# Mutants of a minibinder against the flagellar chaperone FliS

A lone tryptophan marks the binding site on FliS, a flagellar secretion chaperone from Deferribacterales. It shares a helical surface with a cluster of leucines and a scattering of polar and charged side chains.

Target sequence: MQSPYKNYIKQEVEGATKGKLVLLLYDGAIKFMRVSKKAIEENNIQEAHNNIMKAQNIIYELMSTLNMDVGYISRNLMRLYDFMIWQLIEANKEKSKEKVDSVINLMSSLREAWKEVVQKEEGSSKQEQEEGKSINFAG

Starting binder, 89 residues: KISKKVLIKFMFPFIPMEAGLDLKEQKKLKKTLEKVFNKSNLDTEEEVKKAFKEFEKEAKKNGLPFDYSELAEFYIQFWRFVKAIFENQ

All structures and binding effects described here are computed, and none has been measured. Each mutant is built on the best design so far and compared with it. Residues belong to the binder unless assigned to the target.

## Helices 1 and 4 and the amino terminus

Phe14→Leu alters a helix 1 residue that rests against target Asn76, Leu77 and Leu80. Predicted binding is far weaker, and the mutant cannot be placed reliably on the target. Leucine is also hydrophobic, so the size or flat shape of the ring probably matters.

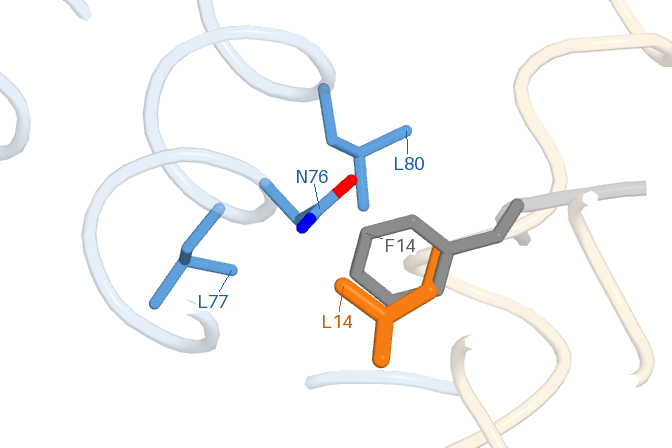
Phe14→Leu overlaid on the earlier pose, with the old side chain in gray, the new one in orange, and target Asn76, Leu77 and Leu80 in blue. Throughout, dashed lines are the polar contacts of just the one model drawn; a bond that most other predictions lack is treated as absent in the text.

In Phe74→Glu/Ile85→Val, both on helix 4, the original phenylalanine touches target Tyr72, Ile73 and Asn76, while the isoleucine has no consistent contact. The result is a large predicted loss, with no dependable binding geometry. A charge against this partly nonpolar patch may be costly, but the two mutations cannot be separated.

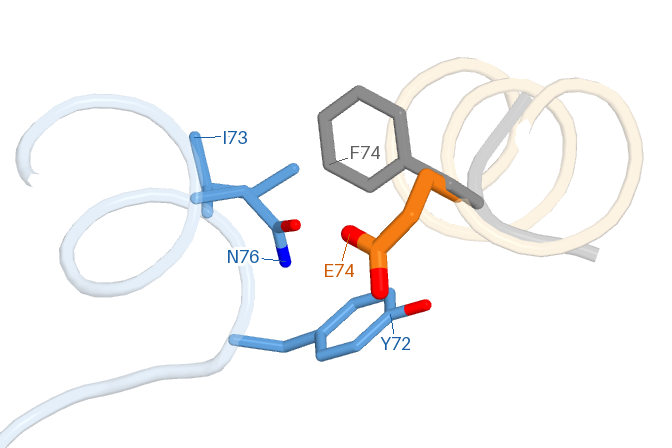
Phe74→Glu overlaid on the earlier pose, beside target Tyr72, Ile73 and Asn76.

Lys9→Asn shortens a helix 1 residue that lies against target Ser109, Glu112 and Ala113, with a backbone hydrogen bond to the serine. Predicted affinity is much higher, and the mutation is carried forward. Asn9 keeps that bond and adds a side-chain bond to the same serine, as does Lys30, while Ile85 meets target Val117. The short amide likely suits a nearby hydroxyl better than a long, flexible lysine does.

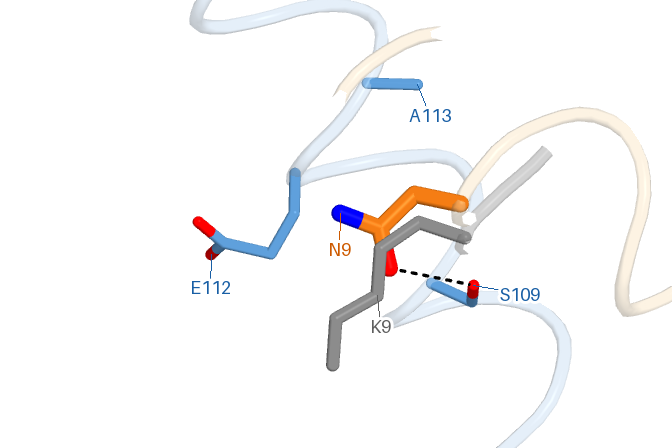
Lys9→Asn with target Ser109, Glu112 and Ala113.

Ser3→Asn replaces a loop residue hydrogen-bonded to target Glu116. Predicted binding is about the same, and Ser3 stays. Asn3 only grazes the glutamate, but Lys5 forms a salt bridge to it, which may compensate.

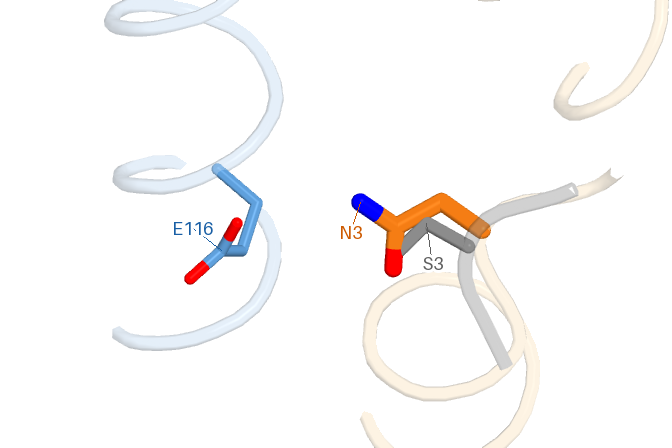
Ser3→Asn beside target Glu116.

## Along helix 4

Tyr75→Phe removes a hydroxyl from a residue with no lasting target contact. The mutation is predicted to boost binding and is kept. Phe75 also stays off the target, although Phe12 picks up contact with target Asn105. The contacts offer no direct explanation, so the effect may act through the binder's own packing.

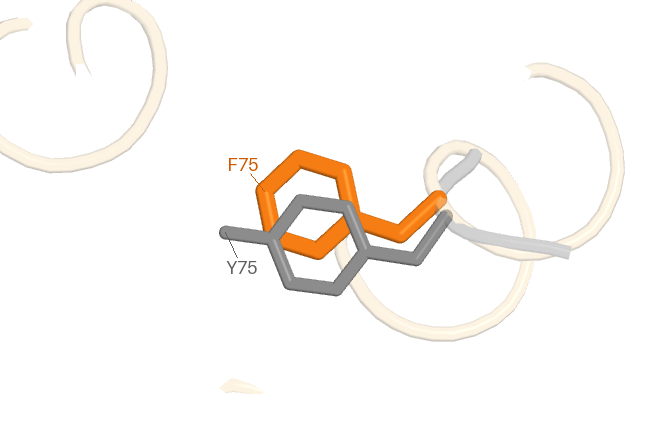
Tyr75→Phe, with no target residue near enough to draw.

Glu70→Asp trims a side chain that just brushes target Tyr72. Predicted affinity is essentially unchanged, and the mutation is set aside. Asp70 has no stable contact, Val6 leaves target Val117, and Phe74 leaves target Ile73, suggesting that these contacts contribute little.

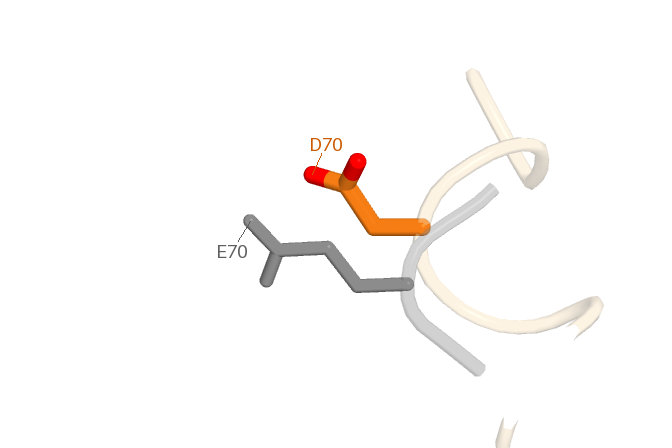
Glu70→Asp, with no target residue within drawing range.

Phe74→Ile puts a branched side chain in place of the ring lying against target Tyr72, Ile73 and Asn76. Predicted binding holds level, so Phe74 remains. Ile74 still reaches target Tyr72 and Asn76, while other contacts shift: Phe10 trades target Leu110 for Val117, and Phe81 meets target Trp114. Nonpolar bulk appears sufficient here, even without a ring.

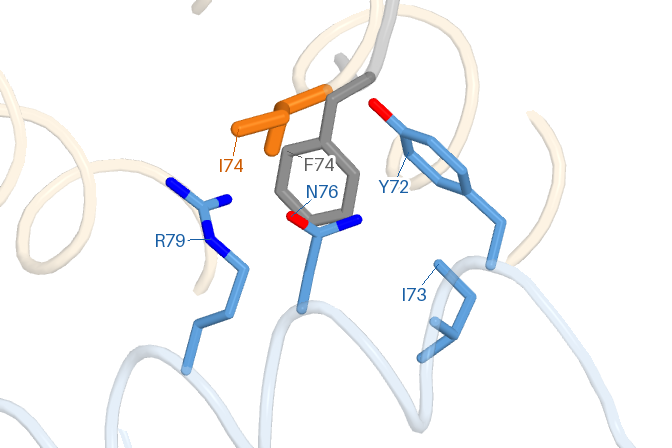
Phe74→Ile among target Tyr72, Ile73, Asn76 and Arg79.

Phe86→Met changes a residue that leans on target Val117 and Lys120. There is no clear predicted gain or loss, and the mutation is not kept. Methionine preserves both contacts and adds a backbone hydrogen bond to the lysine, while Phe74 loses target Ile73. Either hydrophobic side chain seems able to cover this spot.

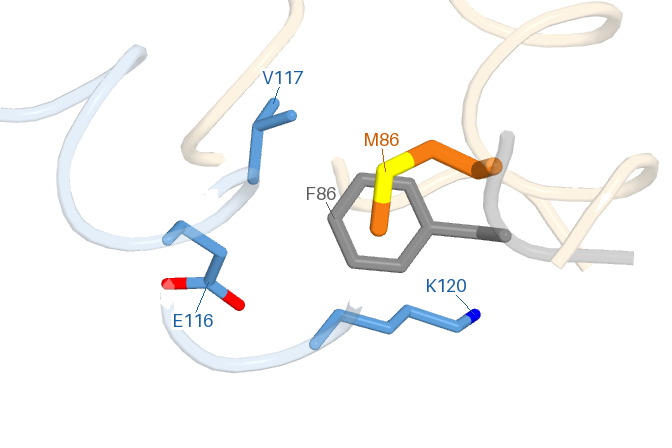
Phe86→Met with target Glu116, Val117 and Lys120.

Phe81→Trp enlarges a ring that contacts target Ile73 and Phe137. With predicted affinity about equal, the best design so far stands. Trp81 holds target Ile73 and exchanges target Phe137 for Trp114, plausibly an even trade of aromatic partners.

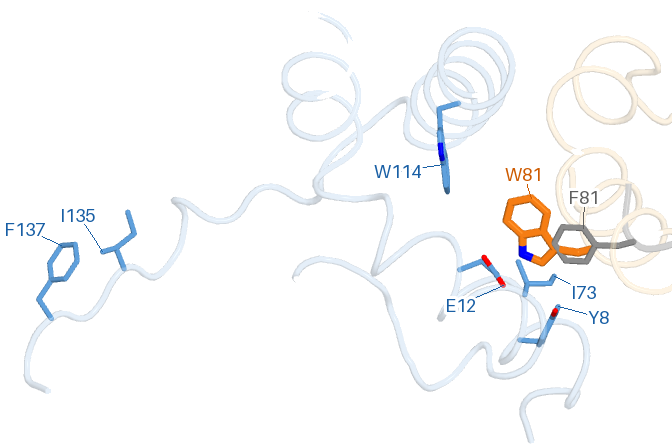
Phe81→Trp amid target Tyr8, Glu12, Ile73, Trp114, Ile135 and Phe137.

## The helix 1 face and its helix 4 flank

Phe12→Met/Glu18→Arg alters a ring lying across target Asn105, Leu106 and Ser109, and a glutamate salt-bridged to target Arg79. Together they are predicted to diminish binding sharply. Met12 barely reaches target Ser109, and Arg18 makes no persistent contact. Lost packing and repulsion between the arginines could both contribute, in unknown proportions.

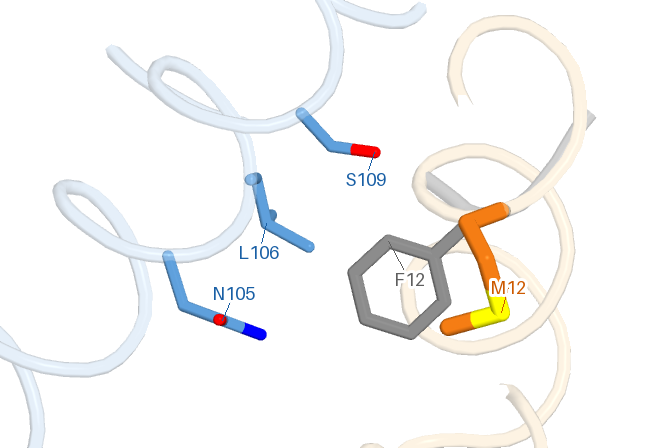
Phe12→Met with target Asn105, Leu106 and Ser109.

Glu73→Asp shortens a helix 4 residue in marginal contact with target Tyr72. Predicted binding is similar, and Glu73 is retained. Aspartate skims the same tyrosine, and Phe74 loses target Ile73. The length of this peripheral acid probably matters little.

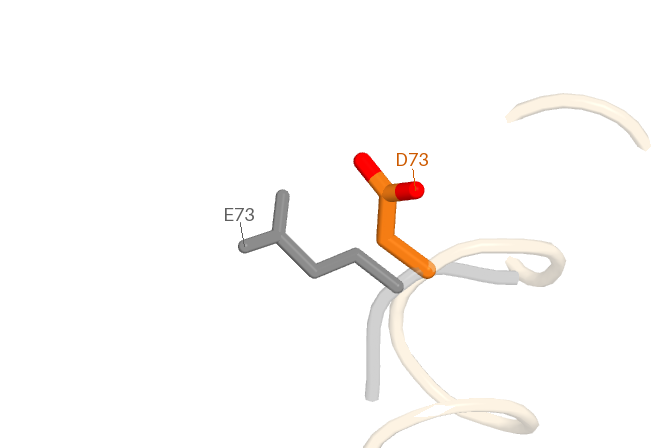
Glu73→Asp, with no target residue close enough to show.

Phe78→Met replaces a helix 4 ring that sits on target Ile73. This brings a predicted gain, and the mutant becomes the best design so far. Met78 keeps the contact, and Phe10 takes over from Val6 against target Val117. The flexible methionine may fit around the branched isoleucine more easily than a rigid ring.

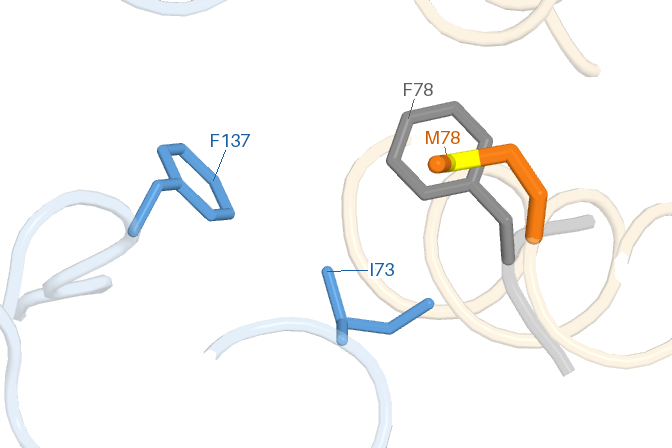
Phe78→Met near target Ile73 and Phe137.

Lys5→Gly removes a helix 1 side chain that forms salt bridges with target Glu112 and Glu116. Predicted affinity hardly moves, and Lys5 stays. Glycine makes no regular contact, so the bridges seem to add little, as is common for charge pairs exposed to water.

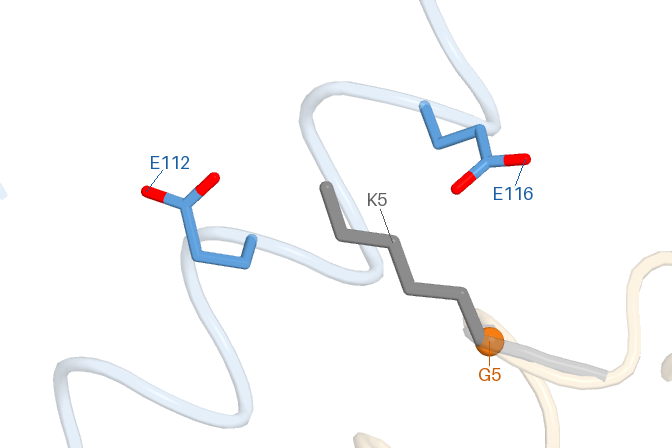
Lys5→Gly with target Glu112 and Glu116.

## Helix 2, the loops and adjoining contacts

Gln26→Leu changes a helix 2 amide that hydrogen-bonds to target Ser102 and Asn105. Predicted binding is weaker, and the mutation is dropped. Leucine touches target Ser102 and Leu106, while Phe12 and Leu23 both lose target Asn105. Nonpolar contact apparently cannot replace the hydrogen bonds at this polar patch.

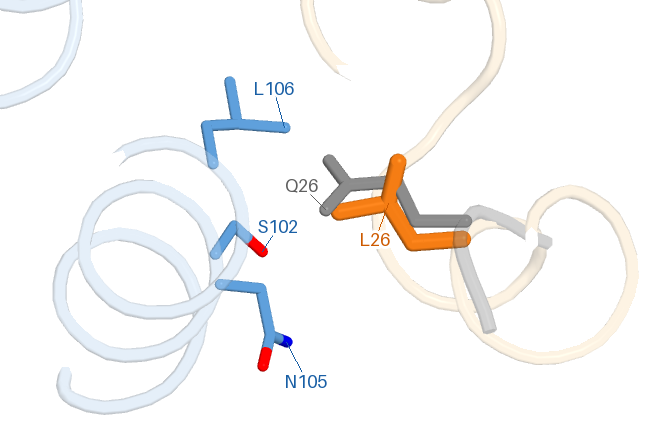
Gln26→Leu with target Ser102, Asn105 and Leu106.

Tyr68→Phe/Phe74→Glu involves a loop tyrosine with no consistent contact and the ring that now rests on target Tyr72 and Asn76. Predicted affinity is lower, so neither mutation is kept. Phe68 stays clear of the target, Glu74 makes only a backbone hydrogen bond to target Tyr72, and Phe14 loses target Leu77. Both mutants containing Glu74 show predicted losses, which points to the glutamate, although it is never tested alone.

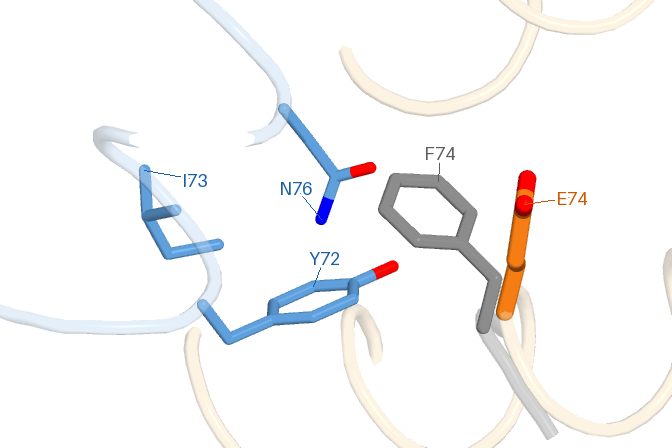
Phe74→Glu with target Tyr72, Ile73 and Asn76.

Ser3→Asn, now in a design carrying Phe75 and Met78, again replaces the serine bonded to target Glu116. Predicted binding is much as before, and the mutant is not adopted. Asn3 scarcely touches the glutamate. A hydrogen bond from Lys30 to target Ser109 and contact between Phe86 and target Val117 may offset the missing bond.

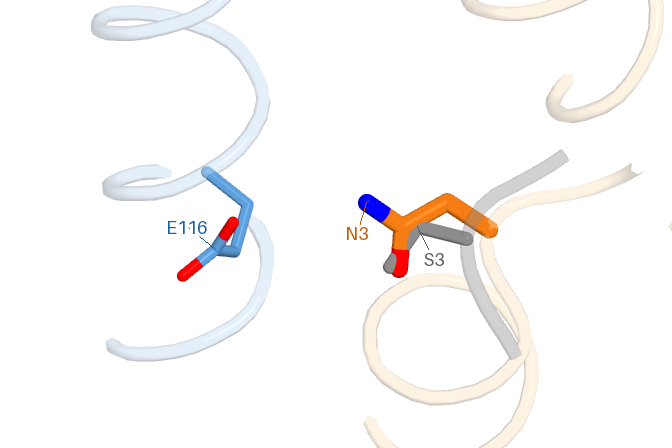
Ser3→Asn next to target Glu116.

Ser3→Asn/Pro16→Val combines that change beside target Glu116 with replacement of a helix 1 proline touching target Leu106. Predicted binding is stronger, and both mutations are kept. Val16 stays on the leucine, Asn3 remains marginal, Phe86 gains target Val117, and Leu23 loses target Asn105. Because Ser3→Asn alone is neutral in the same design, valine is the likely cause. It may steady the helix by supplying the backbone NH that proline lacks.

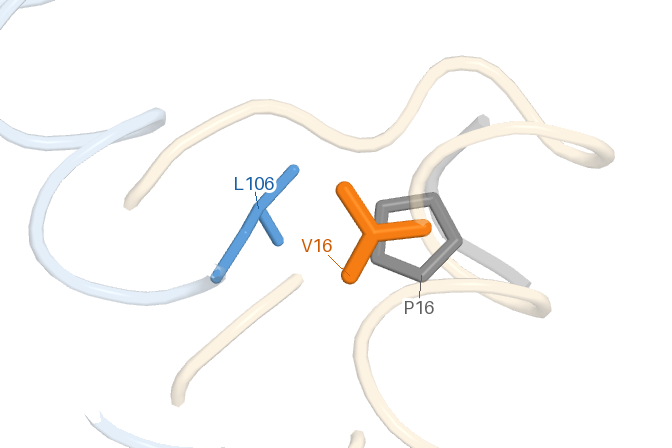
Pro16→Val against target Leu106.

## What the FliS surface favors

The best design overall carries Ser3→Asn/Lys9→Asn/Pro16→Val/Tyr75→Phe/Phe78→Met. Its predicted affinity is far higher than that of the starting binder, and its interface is modelled with confidence.

Final sequence: KINKKVLINFMFPFIVMEAGLDLKEQKKLKKTLEKVFNKSNLDTEEEVKKAFKEFEKEAKKNGLPFDYSELAEFFIQMWRFVKAIFENQ

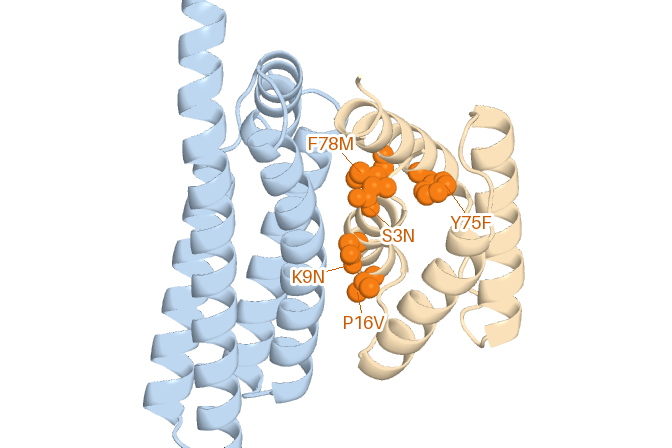
The final complex, with the target in pale blue, the binder in pale orange, and side chains that differ from the start as orange spheres.

The predictions favor a hydrophobic helix 1 face, made of Phe10, Phe12, Pro13, Phe14, Val16 and Met17, spread over target Leu77, Leu80, Leu106 and Leu110 and reaching target Trp114. They prefer phenylalanine at position 14 and probably valine over proline at 16. Beside this face they favor amides: Asn9 for target Ser109, and Gln26 for target Ser102 and Asn105.

On helix 4, the predictions favor nonpolar side chains, with methionine at 78 and phenylalanine at the noncontacting position 75. Isoleucine at 74, tryptophan at 81 and methionine at 86 each do about as well as phenylalanine, and positions 3, 5, 70 and 73 tolerate the mutations tried. The predictions argue against leucine at 14 or 26 and, on the evidence of double mutants only, against glutamate at 74 and the pairing of Met12 with Arg18.